Editing a nanobody against a Streptomyces BON domain-containing protein

The nanobody covers a patch of helix and loop on its target, a BON domain-containing protein from Streptomyces. Arginines and acidic residues lie there beside leucines, a proline, a methionine and a histidine.

Target sequence, possibly one domain of the protein: MPAPNSAPRIVSRADLLKVFLRTDEELATEIRRTVVERLFPLSHEAVKVTVTEGIATLTGQVRDSHLLGMAERLTHSVEGIVQVHCQLETPTSP

Starting nanobody: EVQLVESGGGLVQAGGSLRLSCVASGIIDDPKIMAWYRQPPGNERDWVATIDGSTLQYADSVKGRFTVSRDNAKNTLYLQMNSLEPEDTATYYCWDFFNRIWGQGTLVTVSS

Predicted structure:
């Protein structure tokens, strides 16, 4: 029904900003690949990553409670992440 | 592509020592984060130790008995295992964080 225009493509300012600003899902994907899959090779599928406006939240259960601090630090080092909520749980560990 | 090969496993009496090696082919980029895991017979693979630069971390069950180290010139990760117990019996694997690959494992059997 709509007949979209066929005008030449113009790179808008928003297009340029998109190149420099990654979406929340792109950030979440990077965290899954470069943090979660690397630290928790046996349980990475049980870890959920969400990003909202640069705030990353990690949830799920992992057996390696000593790696929680590393997961938080590595997640925070991802360019574009401004805050990390590490809510990973471990079985019965203080 | 990086490949990992573990060696040094074998049969040892309780109280004994072994040193495991994990040789990596190719260049392991900085940061070099590698780990040892083990899988006891009939059980799931479980974490043993991690080295991240100069930072070392150990599972509570091995702390004080095992030491992880590496020789960057040889692309080799080591696990020195002292005061071995029958519960340390497992196949030991190395894990390369960056490339997300496992070695094929080396079997350690600790007998009474």
């Amino acid at each position: 029904m709509p007949a979209p225009n066929s005008a030449p493509r113009i790179v808008s300012r928003a297009d340029l900003l998109k190149v420099f600003l990654r979406t929340d899902e792109e950030l979440a994907t990077e965290i899954r690949r470069t943090v979660v899959e690397r630290l928790f090779p046996l349980s990475h599928e049980a870890v959920k990553v969400t990003v909202t406006e640069g705030i990353a939240t990690l949830t799920g259960q992992v057996r390696d409670s000593h790696l929680l601090g590393m997961a938080e630090r590595l997640t925070h080092s991802v360019e574009g992440i401004v805050q990390v909520h590490c809510q990973l749980e471990t079985p019965t560990s203080p | 592509e990086v490949q990992l090969v573990e060696s040094g496993g074998g049969l040892v009496q309780a109280g004994g020592s072994l040193r495991l090696s994990c040789v990596a082919s190719g260049i392991i980029d900085d940061p070099k984060i590698m780990a040892w895991y083990r899988q006891p017979p009939g059980n799931e693979r479980d974490w043993v130790a991690t080295i991240d630069g100069s930072t070392l971390q150990y599972a509570d069950s091995v702390k004080g008995r095992f030491t992880v180290s590496r020789d960057n010139a040889k692309n080799t990760l080591y696990l020195q295992m002292n005061s071995l117990e029958p519960e340390d019996t497992a196949t030991y694997y190395c894990w390369d964080f960056f490339n997300r690959i496992w070695g094929q494992g080396t079997l350690v059997t600790v007998s009474s």

All structures and effects on binding here are computed by a model, not measured. Residues are numbered sequentially along each chain, without an antibody numbering scheme. Each round edits the template, meaning the best nanobody so far.

1. Q: What happens with F97→I and R100→D, both in CDR3? A: The pair is predicted to be strongly deleterious. In the template, F97 lies against target R38 and L39, while R100 forms a salt bridge with target E37. The variant cannot be placed reliably, so its contacts are unknown. Aspartate may repel E37, and isoleucine may substitute poorly for the ring. The template stays.

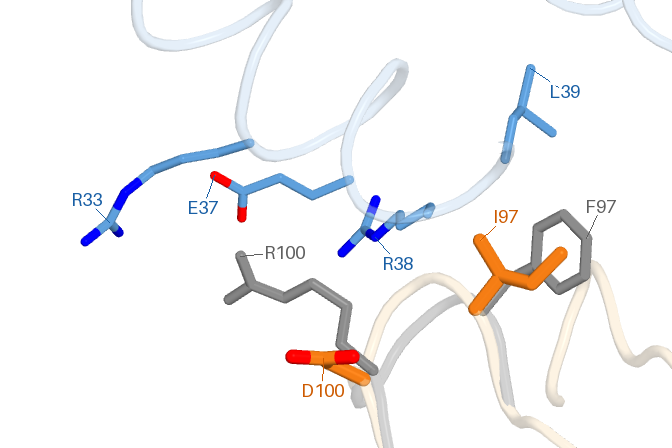
F97→I and R100→D overlaid on the earlier pose, with old side chains gray, new ones orange, and target R33, E37, R38 and L39 blue. Throughout, dashed lines are the polar contacts of just the one model drawn; the text follows the consensus of the predictions, so the two can differ.

2. Q: How do D52→N in CDR2 and F98→W in CDR3 fare? A: This design is more likely to bind, by the model. N52 only grazes target M70, where D52 rested against it, and W98 keeps the contact and backbone hydrogen bond with target R38. Elsewhere, binder T50 gains a hydrogen bond to target H66, and binder F97 reaches target L67 while losing its backbone bond to R38. Both edits enter the template.

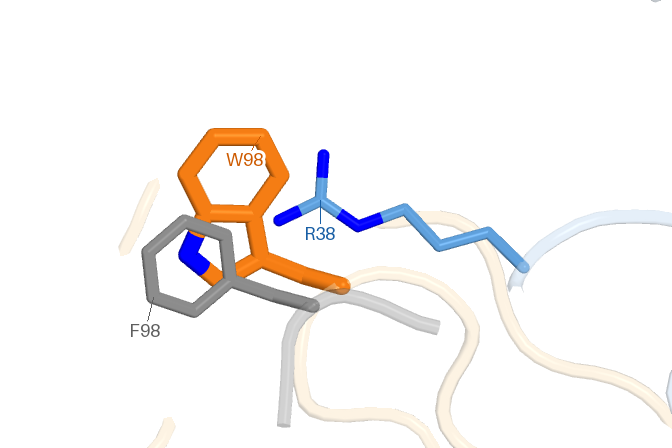
F98→W beside target R38.

3. Q: What does reversing one of them, W98→F, do? A: It is predicted to be about neutral. Either ring lies against target R38, with the backbone hydrogen bond intact. This points to D52→N as the source of the previous gain, perhaps because it removes a charge beside the target's nonpolar M70. The template keeps W98.

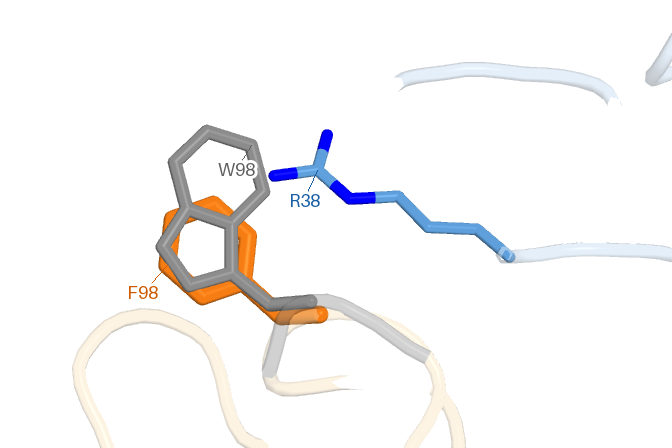
W98→F beside target R38.

4. Q: What follows from I33→L in CDR1 and T50→V in CDR2? A: Together they are predicted to destabilize the complex. Binder residue 33 leaves target M70 and only brushes target L39. Valine touches target H66 but lacks threonine's hydrogen-bonding hydroxyl. Either loss could matter, and the variant is set aside.

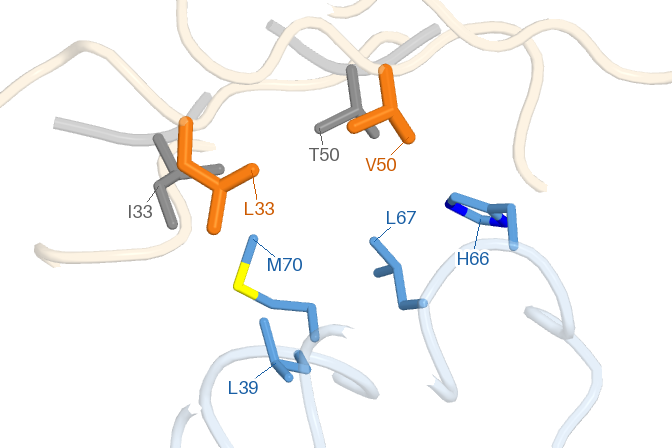
I33→L and T50→V with target L39, H66, L67 and M70.

5. Q: How does W95→F in CDR3 fare? A: By the model, binding becomes less likely. W95 touches target R38 and P41 and hydrogen-bonds to the R38 backbone. Phenylalanine, smaller and without a ring NH, keeps only the P41 contact. Binder Y37 also loses P41, and binder W98 its bond to R38, suggesting that W95 steadies its neighbours. It stays.

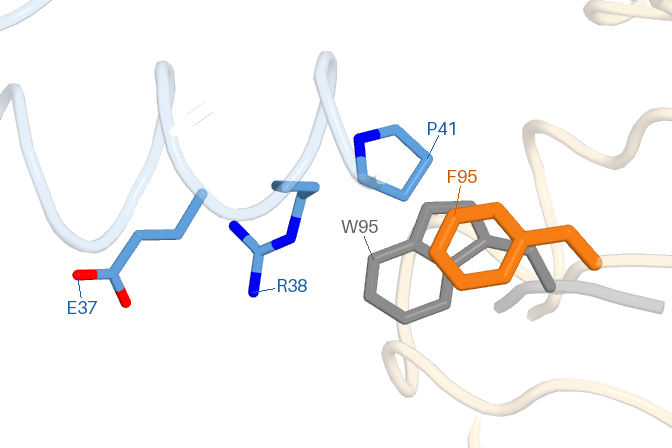
W95→F with target E37, R38 and P41.

6. Q: What is the effect of R100→K? A: The edit is predicted to stabilize the complex. Lysine preserves the salt bridge to target E37, the hydrogen bond to the target R33 backbone and the contact with target R38. Unlike arginine, it does not bring its charge close to those of R33 and R38, which probably eases repulsion. K100 joins the template.

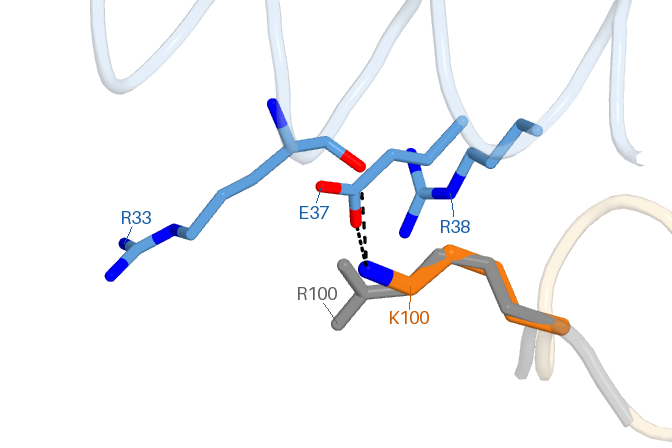
R100→K with target R33, E37 and R38.

7. Q: What does T50→G do? A: It makes binding far less likely, by the model. T50 both touches and hydrogen-bonds to target H66. No dependable pose emerges with glycine, which presumably leaves a gap there and may loosen CDR2. T50 is retained.

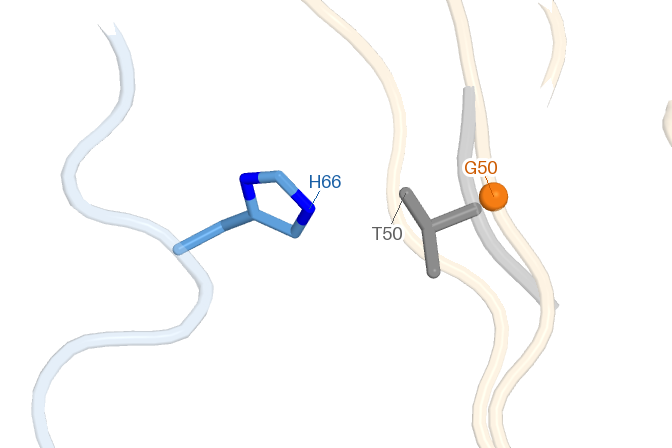
T50→G overlaid on the earlier pose beside target H66.

8. Q: How do Q57→H in CDR2 and K100→I fare? A: They are predicted to destabilize the complex greatly. Histidine still touches target H66 but loses glutamine's hydrogen bond to its backbone. Isoleucine gives up the salt bridge to target E37 and the bond to target R33, merely skimming R33 and R38. The lost polar contacts are a plausible cause, though the edits cannot be judged separately. Neither is kept.

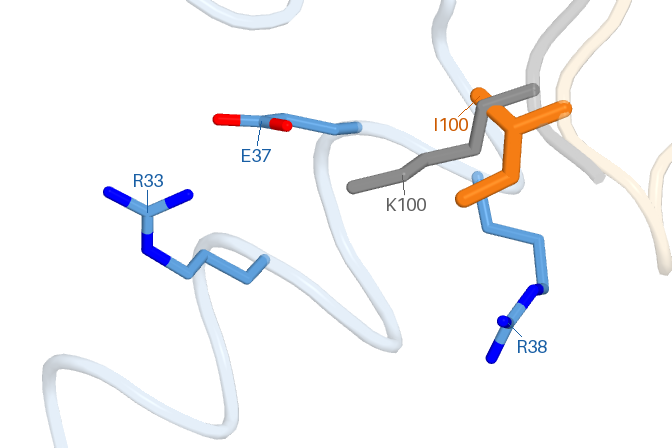
K100→I with target R33, E37 and R38.

9. Q: What comes of Q57→R with F97→N? A: The predicted effect is severely deleterious, and the template stands. Q57 bonds to the target H66 backbone, and F97 nestles among target R38, L39 and L67. The variant has no trustworthy pose, but small, polar asparagine seems ill suited to those leucines, and arginine may not reproduce glutamine's bond.

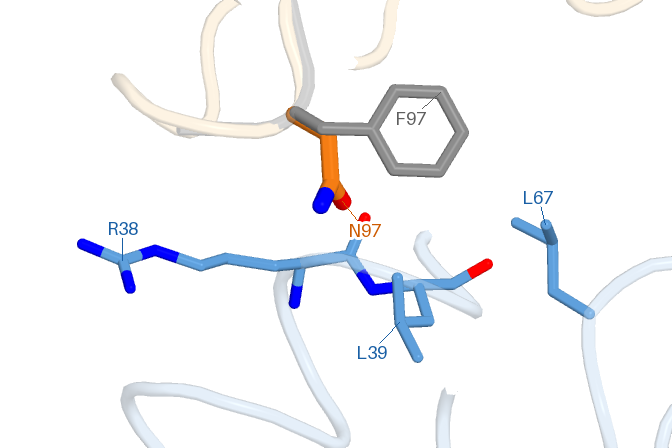
F97→N overlaid on the earlier pose with target R38, L39 and L67.

10. Q: What comes of I33→L with F97→Y? A: The combination is predicted to be beneficial. Leucine this time maintains contact with target M70. Tyrosine lets go of target R38, stays against L39 and L67, and adds a hydrogen bond to target H66. That bond may explain the gain, although a contribution from leucine cannot be excluded. Both edits pass into the template.

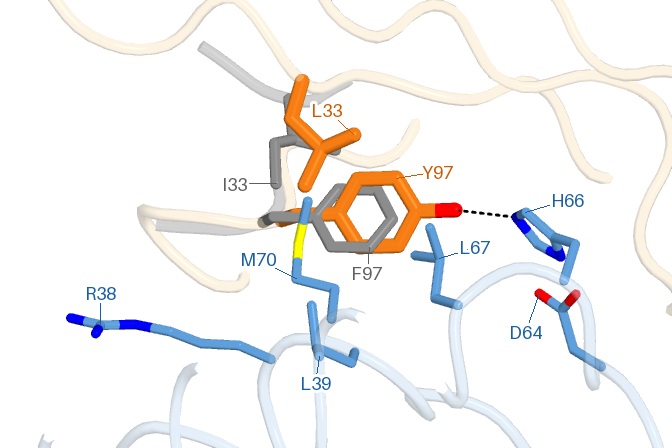
I33→L and F97→Y with target L39, H66, L67 and M70.

11. Q: How do Q57→R and K100→N fare? A: The variant is much less likely to bind, by the model, and is dropped. Its placement is too uncertain to read contacts from. Neutral asparagine cannot replace lysine's salt bridge to target E37, and glutamine's bond to target H66 may be lost too.

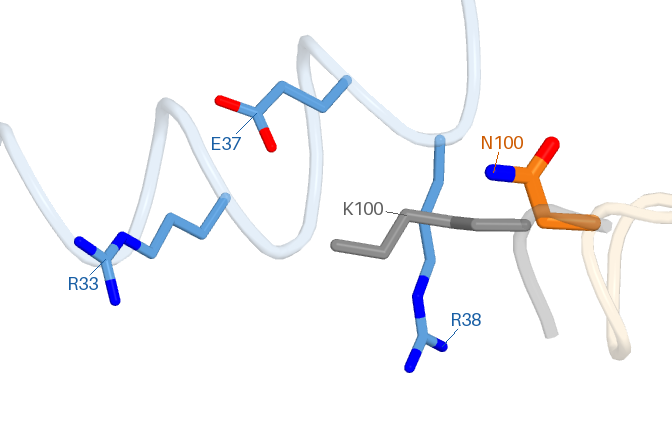
K100→N with target R33, E37 and R38.

12. Q: What happens with Y97→N and K100→D? A: A large destabilization is predicted, with no reliable pose. The edits remove the ring lying on target L39 and L67 and reverse the charge facing target E37. Either could be costly, and the template is unchanged.

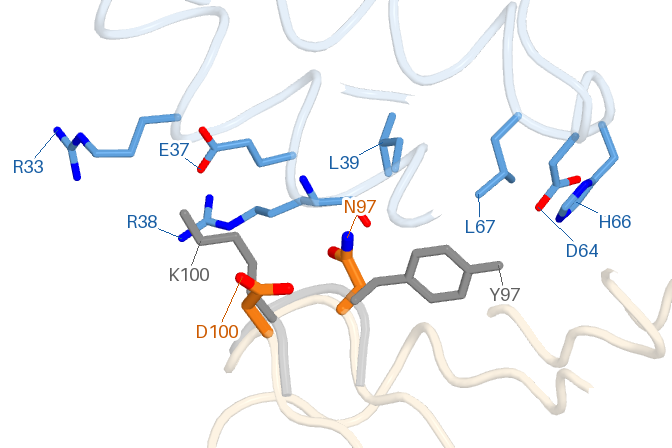
Y97→N and K100→D overlaid on the earlier pose with target E37, L39, H66 and L67.

13. Q: What does Y97→K do alone? A: It is predicted to be highly deleterious. The model cannot settle on a pose, but a flexible, charged chain probably replaces neither the ring's fit against target L39 and L67 nor its bond to target H66. Y97 remains.

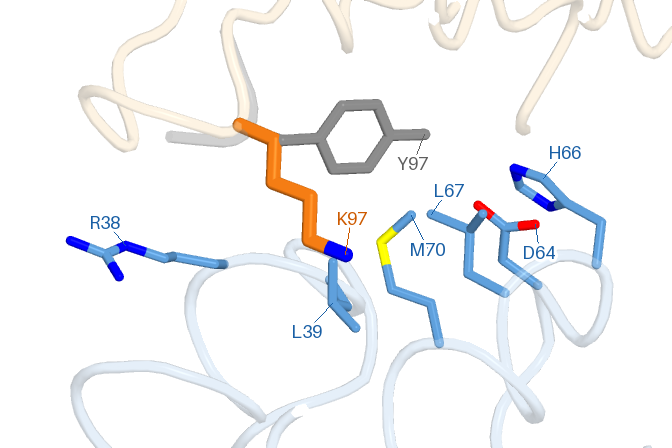
Y97→K overlaid on the earlier pose with target L39, H66 and L67.

14. Q: What follows from Y97→I and W98→F? A: Binding is less likely, by the model. I97 touches target R38 in place of L39, L67 and H66, while F98 keeps tryptophan's contacts. Binder Y37 loses its bond to target D64, and binder T50 its close fit against H66. Since W98→F is about neutral in round 3, Y97→I is the likelier cause. Neither is adopted.

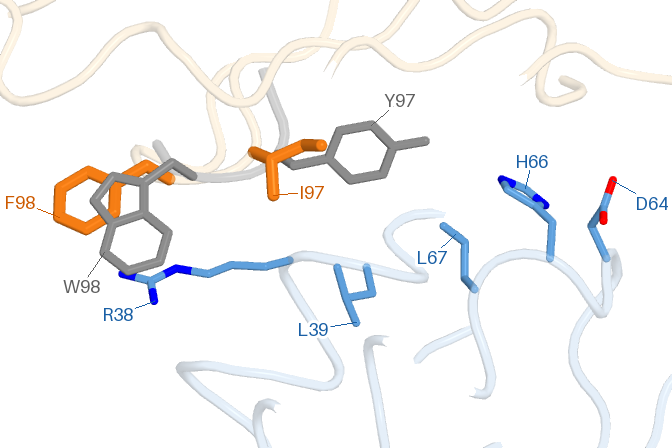
Y97→I and W98→F with target R38, L39, H66 and L67.

15. Q: What is the effect of the binder edit L33→R? A: It is predicted to destabilize the complex sharply. Leucine rests on target M70, and the arginine variant finds no convincing pose. A long, charged side chain probably fits badly at this nonpolar spot. The template keeps L33.

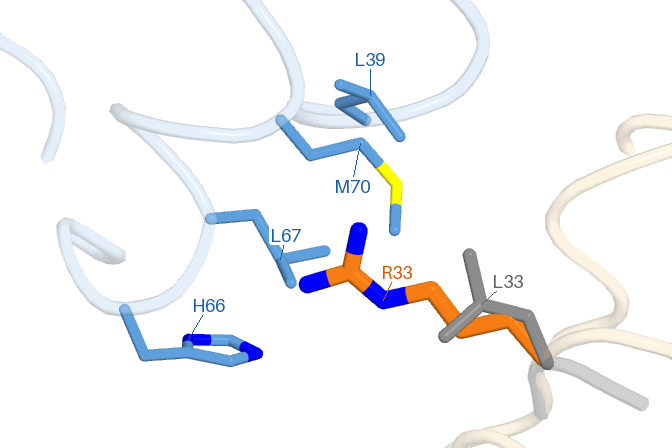
Binder L33→R overlaid on the earlier pose with target L39, H66, L67 and M70.

16. Q: How do N52→W and W95→F fare? A: The pair is predicted to be deleterious. W52 gains contact with target M70 and R73, but F95 again loses the hydrogen bond and contact with target R38. Binder Y37 parts from target P41 and D64, and binder K100 loses its bond to target R33. The added bulk apparently fails to offset these losses, and the template holds.

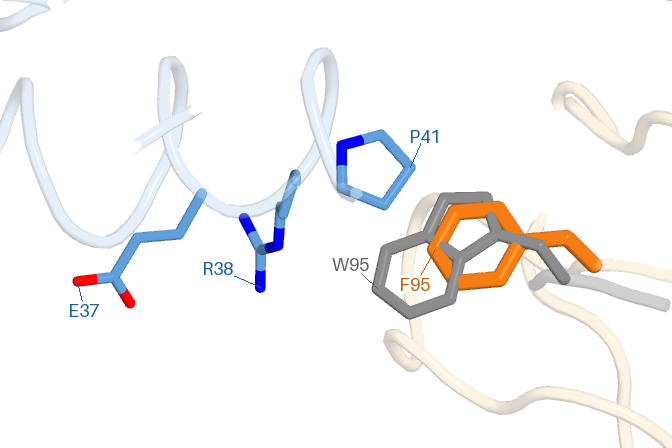
W95→F with target E37, R38 and P41.

17. Q: What happens with Y97→F and K100→R? A: By the model, this design is less likely to bind. Phenylalanine regains contact and a backbone bond with target R38 but loses the bond to target H66. Arginine again brings its charge near target R33 and R38. The result agrees with rounds 6 and 10 without separating the edits, and neither is kept.

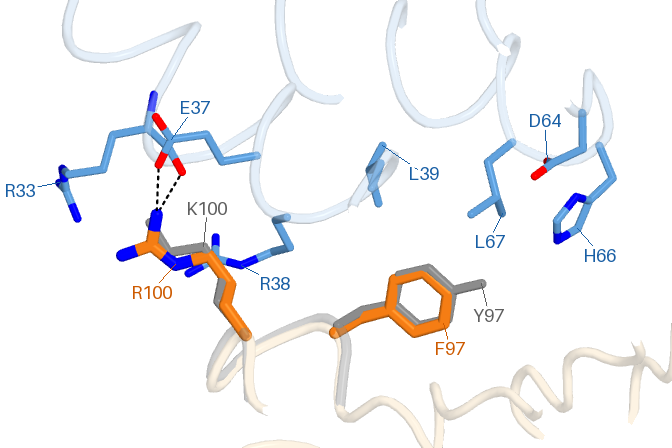
Y97→F and K100→R with target R33, E37, R38 and H66.

The best design is the template from round 10, carrying I33→L, D52→N, F97→Y, F98→W and R100→K. By the model, it is far more likely to bind than the starting nanobody, and its interface is predicted with moderate confidence.

Final nanobody: EVQLVESGGGLVQAGGSLRLSCVASGIIDDPKLMAWYRQPPGNERDWVATINGSTLQYADSVKGRFTVSRDNAKNTLYLQMNSLEPEDTATYYCWDYWNKIWGQGTLVTVSS

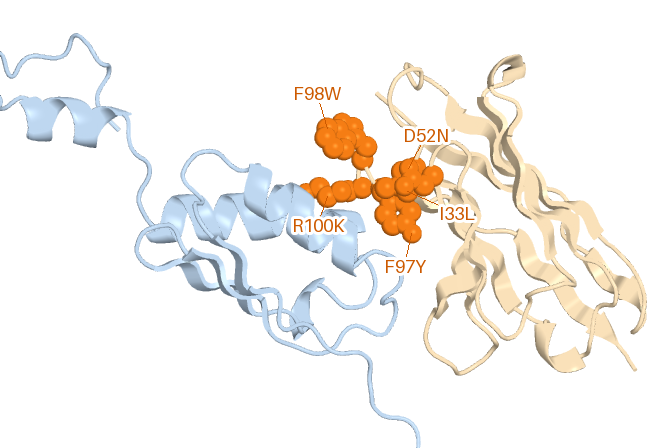
The final complex, with the target pale blue, the binder pale orange and the side chains that differ from the start as orange spheres.

What does this target want from a binder? Along its helix, the predictions favor tryptophan at binder position 95 to bond with the target R38 backbone, and either tryptophan or phenylalanine at 98. At 100 they favor lysine, which pairs with target E37 without crowding the nearby arginines.

Around target H66, they favor hydrogen-bonding side chains: threonine at 50, glutamine at 57 and tyrosine at 97, whose ring also covers target L39 and L67. Beside target M70, they favor a nonpolar residue at binder position 33 and asparagine over aspartate at 52. The case for Q57, and for tyrosine over phenylalanine at 97, rests on paired edits only.

The binder's framework, untested here, supplies the rest of the modelled interface. Y37, R45 and W102 cover the target's P41–L42 loop, E44 and D46 pair with target R63, and W47 lies against target D64 and H66.

The predictions argue against a positive charge at binder position 33 or 97, glycine at 50 and phenylalanine at 95. Every design that gives up the ring at 97 or the positive charge at 100 is also predicted to bind less well, though the latter change always comes with another edit.